# Mutating an antibody Fv against ephrin-A5

An arginine in a loop of mouse ephrin-A5 marked this site on its receptor-binding domain, meeting aspartates from the heavy chain of the starting antibody Fv. All structures and binding outcomes described here were computed predictions, not measurements.

Target sequence: ADRYAVYWNSSNPRFQRGDYHIDVCINDYLDVFCPHYEDSVPEDKTERYVLYMVNFDGYSACDHTSKGFKRWECNRPHSPNGPLKFSEKFQLFTPFSLGFEFRPGREYFYISSAIPDNGRRSCLKLKVFVRPTN

Starting Fv: VH: EVQLVQSGAEVKKPGESLKISCKGSGYNFALLYVGWVRQMPGKGLEWMGDILPIVELKYYSEKFKVQVTISADKSISTAYLQWSSLKASDTAMYYCARDSVEHPAALEYWGQGTLVTVSS VL: DIVMTQTPLSLSVTPGQPASISCRSSQSLVHSDGSTLLHWYLQKPGQSPQLLIYEVSKRAEGVPDRFSGSGSGTDFTLKISRVEAEDVGVYYCMQGYQSPLTFGQGTKVEIK

Predicted structure:
Amino acid sequence: ADRYAVYWNSSNPRFQRGDYHIDVCINDYLDVFCPHYEDSVPEDKTERYVLYMVNFDGYSACDHTSKGFKRWECNRPHSPNGPLKFSEKFQLFTPFSLGFEFRPGREYFYISSAIPDNGRRSCLKLKVFVRPTN
Amino acid sequence: EVQLVQSGAEVKKPGESLKISCKGSGYNFALLYVGWVRQMPGKGLEWMGDILPIVELKYYSEKFKVQVTISADKSISTAYLQWSSLKASDTAMYYCARDSVEHPAALEYWGQGTLVTVSS
Amino acid sequence: DIVMTQTPLSLSVTPGQPASISCRSSQSLVHSDGSTLLHWYLQKPGQSPQLLIYEVSKRAEGVPDRFSGSGSGTDFTLKISRVEAEDVGVYYCMQGYQSPLTFGQGTKVEIK
């Protein structure tokens, strides 16, 4: 199983192009690394986000409000243990209600909204394609 | 007890719109894929697409992508299949089916079917 | 799309005799976790389809022991050791390996 690291911040050039995507296999992992700063950086100069899974319309419009499902909060920019890290396993089924069932050959979508909310102006988005195995 | 209950049979004319429903009970509706399957008279089963209701994440078989809309209202545990303009070729039995929690993409529970008849 | 091909498309069986239905997929149905996502359904006359066998060989709840599934990769078989009158209907294989999900054409089983 492979792991794909995504550094969720506005300076990441993959997000700046607006077409950031990853292609994964079943049972691979997405590791999201939140923005993190030295204690000397004032909180009002830090990026903080809530991350949502959304459908295609939410992804296109950068809009979590009607159908988005909150996944993670990147709200500790000065965490003493380094950046917060959240992981998604691209599993075929979920015996527990906390995970999602991912199906091969489909796209899944993640977006963020800023903390504090600025009307979607700080949206970063990621598309994940789950490959059919050959 | 898991149940999928579909709306009743429909008799329609070409060009009319239609929305049929599938209400799930006995499980957490929002978290499991609900799919739609067509069976034309005397023919086999055709998977049309499905939806994950919690985010309304949809997938359509290419054959049906333009012809129908799949949606869900998780607040009333109901999935929908909708046509904006019916054709005579849409005459068929339509089933909803729910994924298994233990066995991937095994359509474990099925609705009773909704017969849609489109004729002039 | 993964094409599922069933043979025969129709089968007339003397009561108490065995029946065998073949299903072939256009590509392997084995996922990276080792599971093989091939399922069998029975649609009795006038009824909704019902899950019969999941993951090649595992019987769904309430399915009699006379039903068994086998196979690997791309070639799968459903066997009924002794066909009974209640077994009449159309049998479908289906792949759950990838979207779109696809069914075989169906095999109609009748009693002679």
């Amino acid at each position: 199983a492979d792991r794909y690291a995504v550094y969720w911040n506005s300076s990441n050039p993959r997000f700046q192009r607006g077409d950031y995507h990853i292609d994964v296999c079943i049972n691979d992992y997405l590791d999201v690394f939140c923005p993190h700063y030295e204690d000397s950086v004032p909180e009002d100069k830090t990026e903080r986000y809530v991350l949502y899974m959304v459908n295609f319309d939410g992804y296109s419009a950068c809009d979590h409000t009607s159908k988005g499902f909150k996944r993670w909060e990147c709200n500790r920019p000065h965490s003493p243990n380094g950046p917060l890290k959240f992981s998604e396993k691209f599993q075929l089924f979920t015996p527990f209600s906390l995970g999602f069932e991912f199906r091969p050959g489909r796209e899944y979508f993640y977006i963020s909204s800023a903390i504090p909310d600025n009307g979607r102006r700080s949206c970063l988005k990621l598309k994940v394609f789950v490959r059919p195995t050959n | 007890e898991v149940q999928l209950v579909q709306s009743g049979a429909e008799v329609k004319k070409p060009g009319e719109s239609l929305k049929i429903s599938c209400k799930g009970s006995g499980y957490n509706f929002a978290l499991l894929y609900v799919g739609w399957v067509r069976q034309m008279p005397g023919k086999g089963l055709e998977w049309m697409g499905d939806i994950l209701p919690i985010v309304e994440l949809k997938y359509y078989s290419e054959k049906f992508k333009v012809q129908v809309t799949i949606s869900a209202d998780k607040s009333i545990s109901t999935a929908y299949l909708q046509w904006s303009s019916l054709k005579a070729s849409d005459t068929a039995m339509y089933y909803c089916a729910r994924d298994s929690v233990e066995h991937p993409a095994a359509l474990e529970y099925w609705g009773q079917g909704t017969l849609v008849t489109v004729s002039s | 799309d993964i094409v599922m091909t069933q043979t025969p498309l129709s089968l007339s069986v003397t009561p108490g005799q065995p029946a065998s239905i073949s299903c072939r997929s256009s590509q392997s149905l084995v996922h990276s976790d080792g599971s093989t996502l091939l399922h069998w359904y029975l649609q009795k006359p006038g009824q909704s389809p019902q899950l019969l066998i999941y993951e090649v060989s595992k019987r769904a709840e309430g399915v009699p022991d006379r039903f068994s599934g086998s196979g690997s990769g791309t070639d799968f078989t459903l066997k009924i050791s002794r066909v009974e009158a209640e077994d009449v209907g159309v049998y479908y294989c289906m792949q759950g390996y990838q979207s779109p999900l696809t069914f075989g054409q169906g095999t109609k089983v009748e009693i002679k």

Antibody residues carry HC (heavy chain) or LC (light chain), and unprefixed residues belong to the target. Numbering is sequential along each chain.

That arginine, Arg103, formed salt bridges with HC Asp50 and HC Asp99. CDR-H2 lay against Met53, Asn55 and Phe69, while the light chain reached Pro104 and Pro132. This Fv was the first lead.

## HC Glu56→Trp + HC Leu57→Ile + HC Glu102→Leu + LC Asp33→Leu

HC Glu56 formed a salt bridge with Lys67, and HC Leu57 rested against Asn55, Tyr108 and Phe109. HC Glu102 grazed Phe93, as LC Asp33 did Asn27 and Leu92. Together, the mutations pushed predicted binding sharply downward. The new leucines gained packing, but the salt bridge and Phe109 contact disappeared. No single mutation could be blamed.

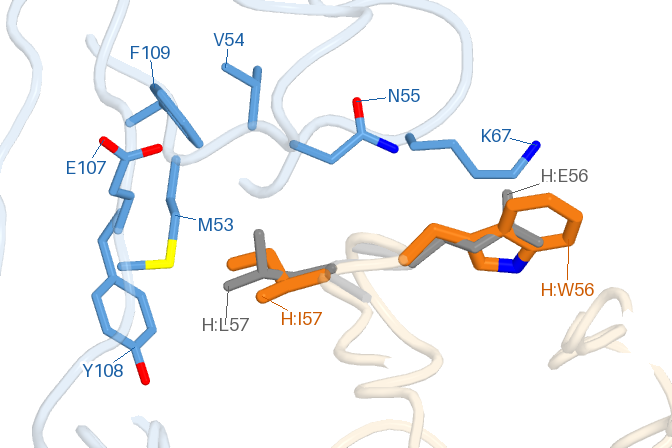
HC Leu57→Ile and HC Glu56→Trp near Lys67, Tyr108 and Phe109, with old side chains gray, new ones orange and target residues blue. These views use one predicted model apiece and draw its polar contacts as dashes; some don't hold up in repeat predictions, and the text doesn't count them.

## HC Ile54→Ala + HC Val55→Leu

Both original residues touched Phe69, and HC Val55 also met Met53. Under these mutations, the modelled interface became weaker. HC Leu55 added Phe100 to its contacts, but HC Ala54 lost Phe69, suggesting that alanine was too short to cover the ring.

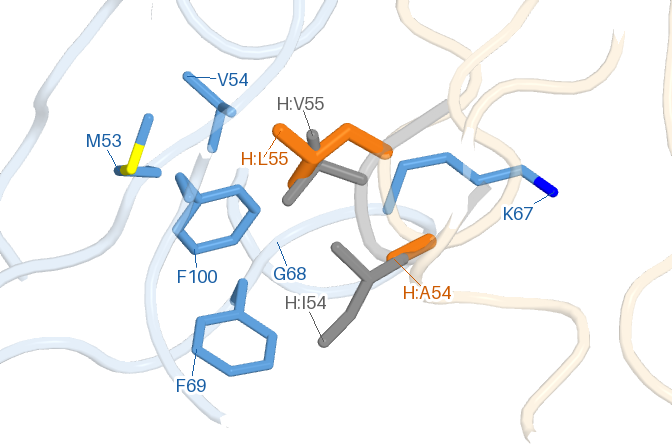
HC Val55→Leu and HC Ile54→Ala near Met53, Phe69 and Phe100.

## LC His31→Leu + LC Ser99→Gln

LC His31 contacted Leu92 and Pro104, while LC Ser99 hydrogen-bonded to Arg106 and the Pro104 backbone. Predicted affinity afterward was essentially unchanged, and the current lead stayed. The glutamine lost those bonds and the leucine traded Pro104 for Thr133; new contacts elsewhere may have compensated.

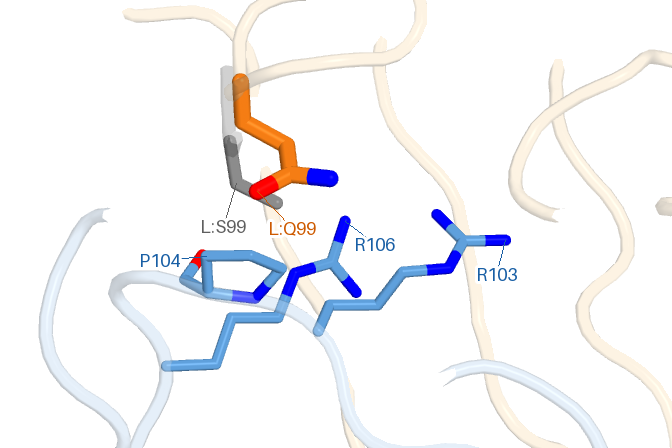
LC Ser99→Gln beside Arg103, Pro104 and Arg106.

## HC Val55→Ile

HC Val55 sat against Met53 and Phe69, its backbone bonded to Asn55. With isoleucine there, predicted binding was enhanced, and this mutant became the current lead. It preserved those contacts and also reached Val54, so the extra carbon probably filled the hydrophobic patch better.

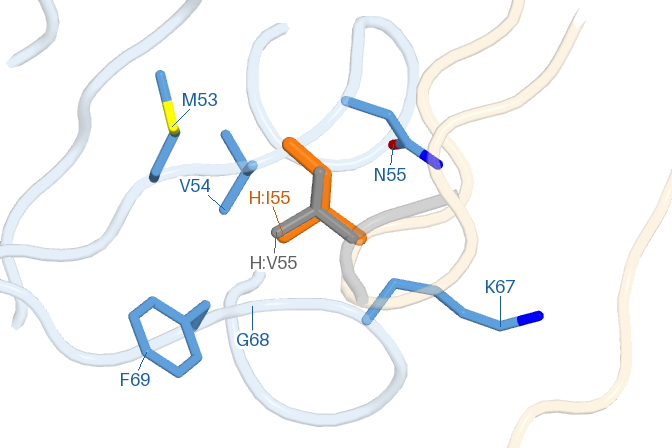
HC Val55→Ile among Met53, Val54 and Phe69.

## HC Leu31→Arg + HC Glu102→Lys + HC Ala105→Asn + LC Gln98→Thr

HC Leu31 had no stable partner, HC Glu102 and HC Ala105 only brushed Phe93 and Arg103 respectively, and LC Gln98 lay against Pro104 and Pro132. The set pushed computed binding upward and entered the current lead.

HC Arg31 hydrogen-bonded to the Ser97 and Gly99 backbones, HC Asn105 to Arg103, and LC Thr98 to the Pro104 backbone, while HC Lys102 remained peripheral. The added bonds plausibly helped, although their contributions could not be separated.

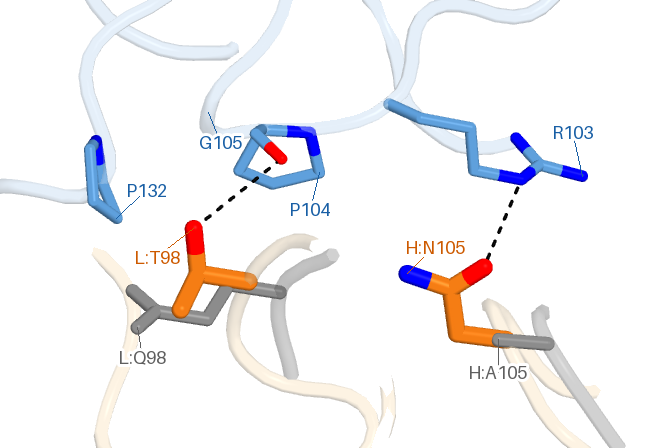
LC Gln98→Thr and HC Ala105→Asn near Arg103, Pro104 and Pro132.

## LC Val30→Tyr + LC Thr98→Phe

LC Val30 skimmed Asn134, and LC Thr98 held Pro104 and Pro132. Under the aromatic replacements, the modelled interface became neither stronger nor weaker, and neither was kept. Both engaged Asn134, perhaps offsetting the lost hydrogen bond to Pro104.

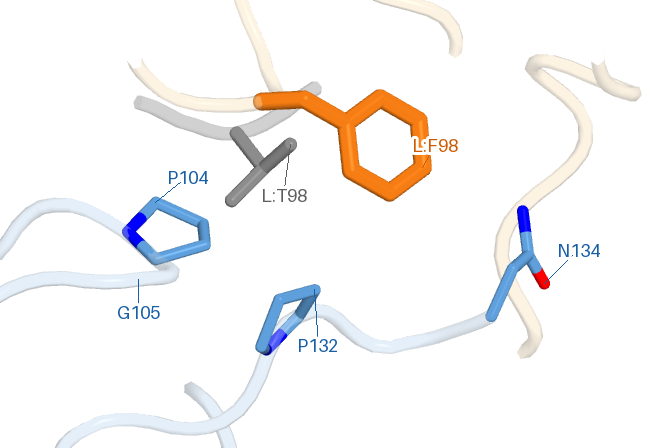
LC Thr98→Phe near Pro104, Pro132 and Asn134.

## HC Ile54→Leu + HC Leu57→Ser + HC Pro104→Gly + LC Tyr97→Phe

HC Ile54 touched Phe69; HC Leu57 covered Asn55, Tyr108 and Phe109; HC Pro104 met Leu92; and LC Tyr97 met Pro132. Predicted affinity after these mutations was reduced. HC Leu54 and LC Phe97 broadened their packing, but HC Ser57 and HC Gly104 gave theirs up, and that loss of nonpolar surface probably dominated.

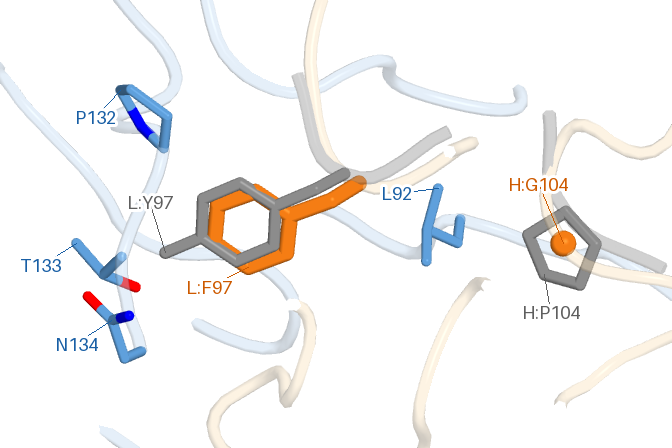
LC Tyr97→Phe and HC Pro104→Gly with Leu92, Pro132 and Thr133.

## HC Glu56→Asp

In the current lead, HC Glu56 leaned on Lys67 and bonded through its backbone to Asn55. With aspartate substituted, expected binding was maintained, and the mutant was set aside. The shorter side chain added a hydrogen bond to Asn55 while HC Ile55 lost its own, possibly an even exchange.

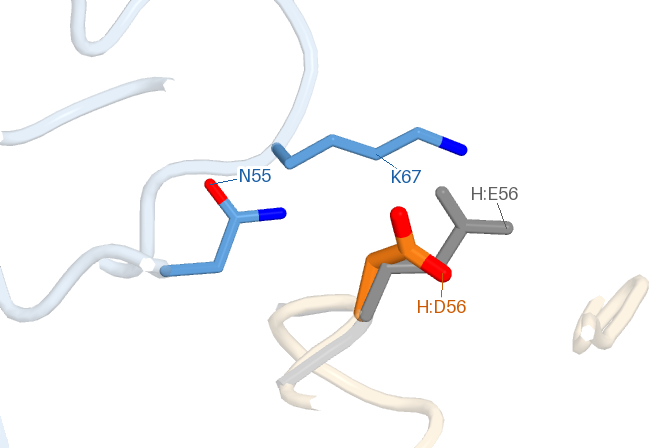
HC Glu56→Asp beside Asn55 and Lys67.

## HC Arg31→Lys

HC Arg31 in CDR-H1 bonded to the Ser97 and Gly99 backbones. Lysine moved predicted binding essentially nowhere, so arginine stayed. The lysine merely grazed Gly99 and Phe100, suggesting that those bonds were dispensable.

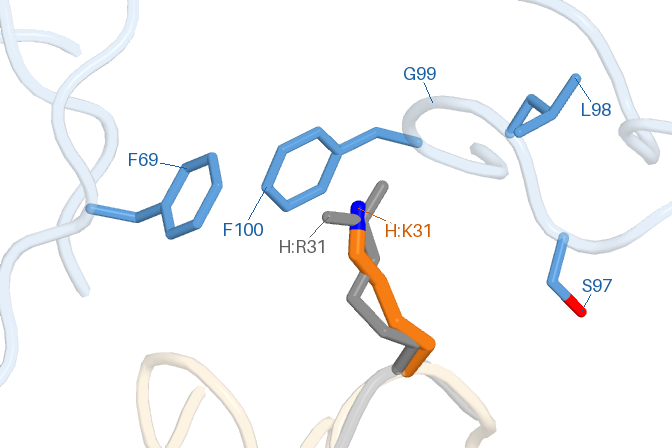
HC Arg31→Lys near Ser97, Gly99 and Phe100.

## HC Glu56→Asp + LC His31→Leu

HC Glu56 contacted Asn55 and Lys67, and LC His31 rested on Pro104. Under this pair, the modelled interface became stronger, and the mutant became the current lead.

HC Asp56 again added its bond to Asn55, while LC Leu31 settled against nonpolar Ile26 and Pro132. Nearby in CDR-L1, LC Ser32 bonded to the Pro132 backbone and LC Asp33 to Asn27. Each mutation had appeared in a neutral mutant, so the benefit probably depended on the accompanying residues.

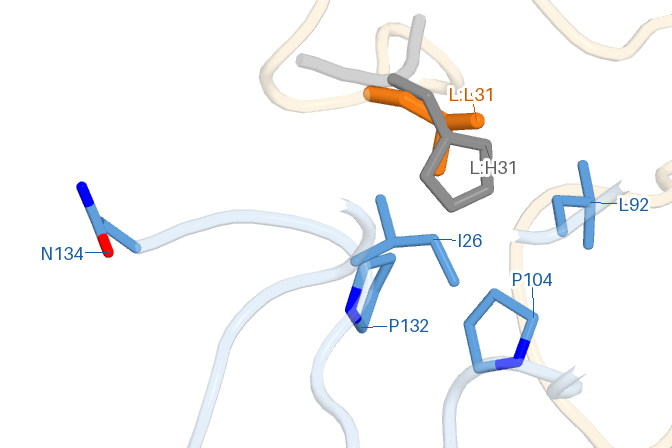
LC His31→Leu among Ile26, Pro104 and Pro132.

## HC Lys58→Pro + LC Tyr97→Phe

HC Lys58 made no lasting target contact, and LC Tyr97 lay on Pro132. Computed affinity afterward was about the same, and the current lead stood. The proline also lacked a partner, while the phenylalanine kept Pro132 and added Thr133, apparently to little effect.

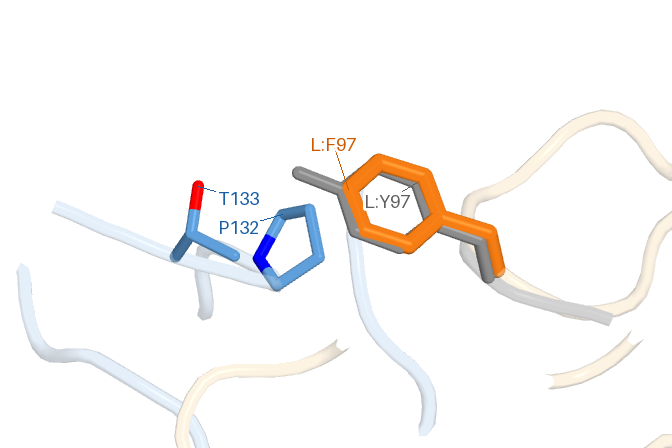
LC Tyr97→Phe beside Pro132 and Thr133.

## HC Val101→Glu + LC Tyr97→Phe

HC Val101 brushed Phe93, and LC Tyr97 contacted Pro132. With both replaced, predicted binding was maintained, and neither mutation was adopted. Their contacts persisted, and the new charge probably lay too far toward the edge to matter.

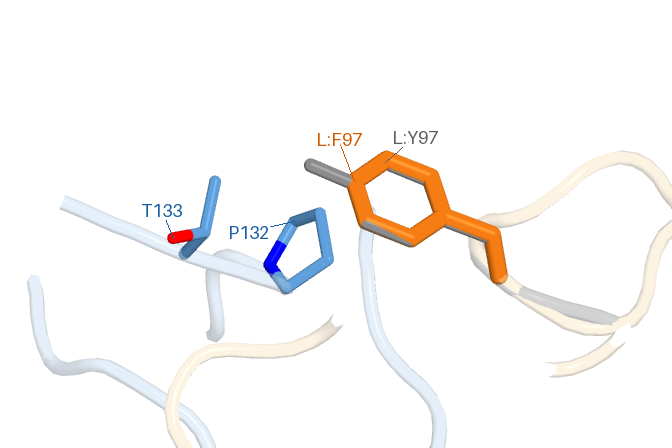
LC Tyr97→Phe near Pro132 and Thr133.

## HC unchanged, LC Tyr97→Phe

Here LC Tyr97, against Pro132, was mutated alone. Removing its hydroxyl pushed predicted binding neither up nor down, and tyrosine stayed. Phenylalanine covered Pro132 and Thr133, implying that the ring sufficed.

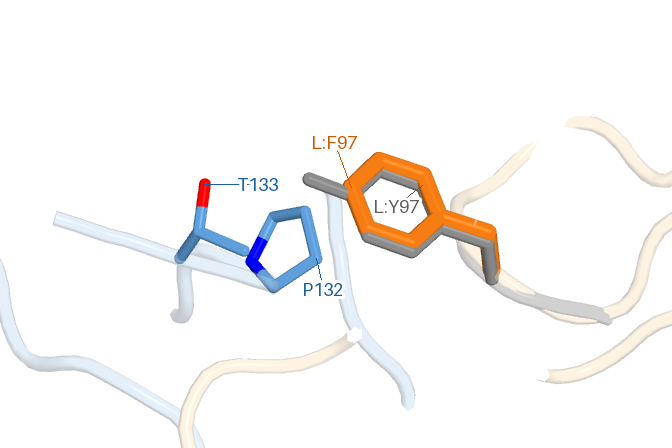
LC Tyr97→Phe with Pro132 and Thr133.

## HC Pro104→Ala

HC Pro104 in CDR-H3 pressed against Leu92. Under this mutation, the modelled interface became no stronger or weaker, and proline remained. Alanine retained the contact that glycine had lost, so a small nonpolar side chain seemed enough.

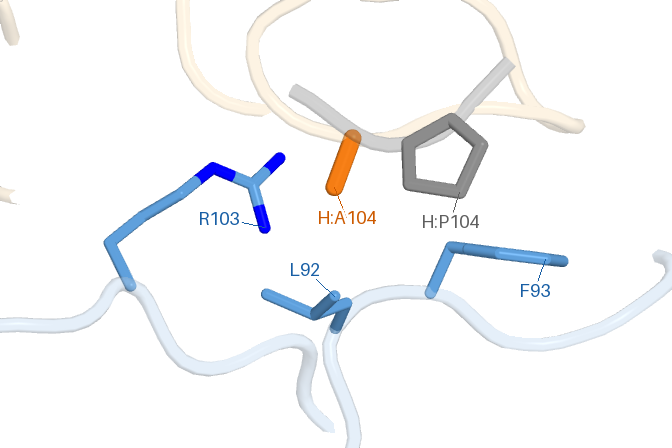
HC Pro104→Ala near Leu92, Phe93 and Arg103.

## HC Ile54→Leu + LC Asp33→Asn + LC Tyr97→Phe + LC Ser99→Met

HC Ile54 touched Phe69 and LC Tyr97 touched Pro132. LC Asp33 bonded to Asn27, and LC Ser99 to Pro104 and Arg106. Expected affinity after the mutations was roughly unchanged, leaving the current lead in place. Those hydrogen bonds vanished, but HC Leu54 and LC Phe97 preserved their packing and LC Met99 lay along Arg106, which may have compensated.

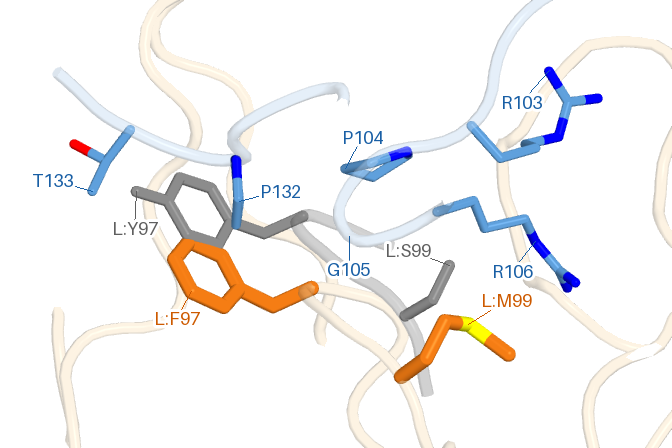
LC Ser99→Met and LC Tyr97→Phe near Pro104, Arg106 and Pro132.

## HC Leu32→Gln + HC Ile55→Ser + HC Asp99→Glu + LC Tyr97→Val

HC Leu32 grazed Glu101, HC Ile55 covered Met53 and Phe69, HC Asp99 paired with Arg103, and LC Tyr97 met Pro132. With these mutations applied, predicted binding was greatly reduced. The Fv could not be placed reliably, so no contacts explained the result. A polar serine on the hydrophobic patch or a disturbed salt bridge were possible causes, neither tested alone.

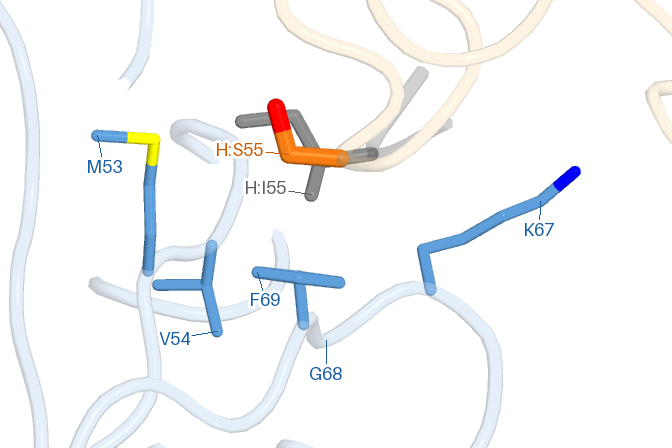
HC Ile55→Ser with Met53, Val54 and Phe69.

## HC Arg31→Val + HC Ile55→Leu

In the current lead, HC Arg31 only skimmed Phe69, Gly99 and Phe100, while HC Ile55 covered Met53 and Phe69. The pair left computed binding basically where it was and was not kept. HC Val31 found Phe96, and HC Leu55 held the patch and reached Phe100, apparently an adequate substitute for isoleucine.

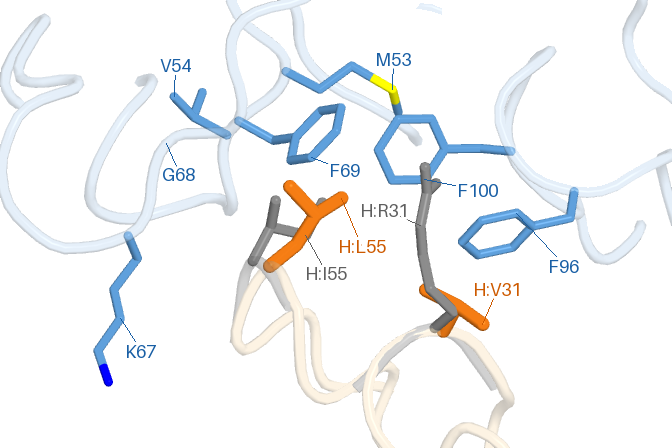
HC Ile55→Leu and HC Arg31→Val near Met53, Phe69, Phe96 and Phe100.

## The resulting Fv and the target's preferences

The best design carried HC Leu31→Arg + HC Val55→Ile + HC Glu56→Asp + HC Glu102→Lys + HC Ala105→Asn + LC His31→Leu + LC Gln98→Thr. It was predicted to bind far better than the starting Fv, with a confidently modelled interface.

Final Fv: VH: EVQLVQSGAEVKKPGESLKISCKGSGYNFARLYVGWVRQMPGKGLEWMGDILPIIDLKYYSEKFKVQVTISADKSISTAYLQWSSLKASDTAMYYCARDSVKHPNALEYWGQGTLVTVSS VL: DIVMTQTPLSLSVTPGQPASISCRSSQSLVLSDGSTLLHWYLQKPGQSPQLLIYEVSKRAEGVPDRFSGSGSGTDFTLKISRVEAEDVGVYYCMQGYTSPLTFGQGTKVEIK

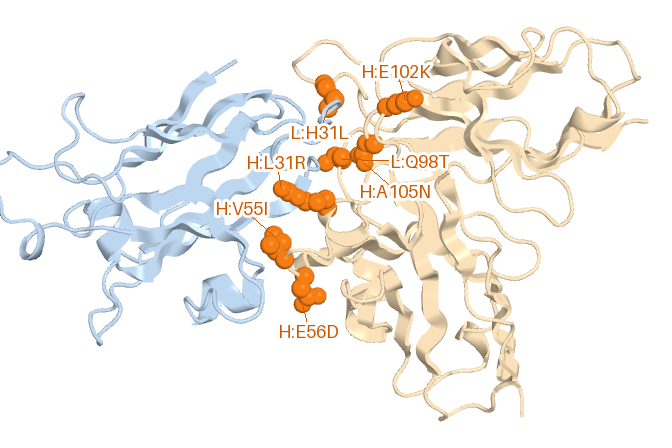
The whole final complex, with the target pale blue, the Fv pale orange and mutated side chains as orange spheres.

The predictions favored sizeable aliphatic side chains in CDR-H2: HC Ile54 and HC Ile55 over the Met53 and Phe69 patch, and HC Leu57 against Tyr108 and Phe109. Only HC Val55→Ile improved predicted binding as a lone mutation.

They also favored acidic or polar partners for the target's arginines, with HC Asp99 and HC Asn105 at Arg103 and HC Asp50 at Arg106. HC Tyr33 and HC Tyr59 flanked these arginines but, like HC Asp50, were never varied. Nonpolar LC Leu31 against Ile26 and Pro132 was favored together with the short HC Asp56 at Asn55.

HC position 31 accepted varied side chains, LC position 97 took tyrosine or phenylalanine, and HC position 104 took proline or alanine. The combinations to avoid shrank the aliphatic residues of CDR-H2, made them polar, or put tryptophan at HC position 56, although each of these changes was seen only alongside other mutations.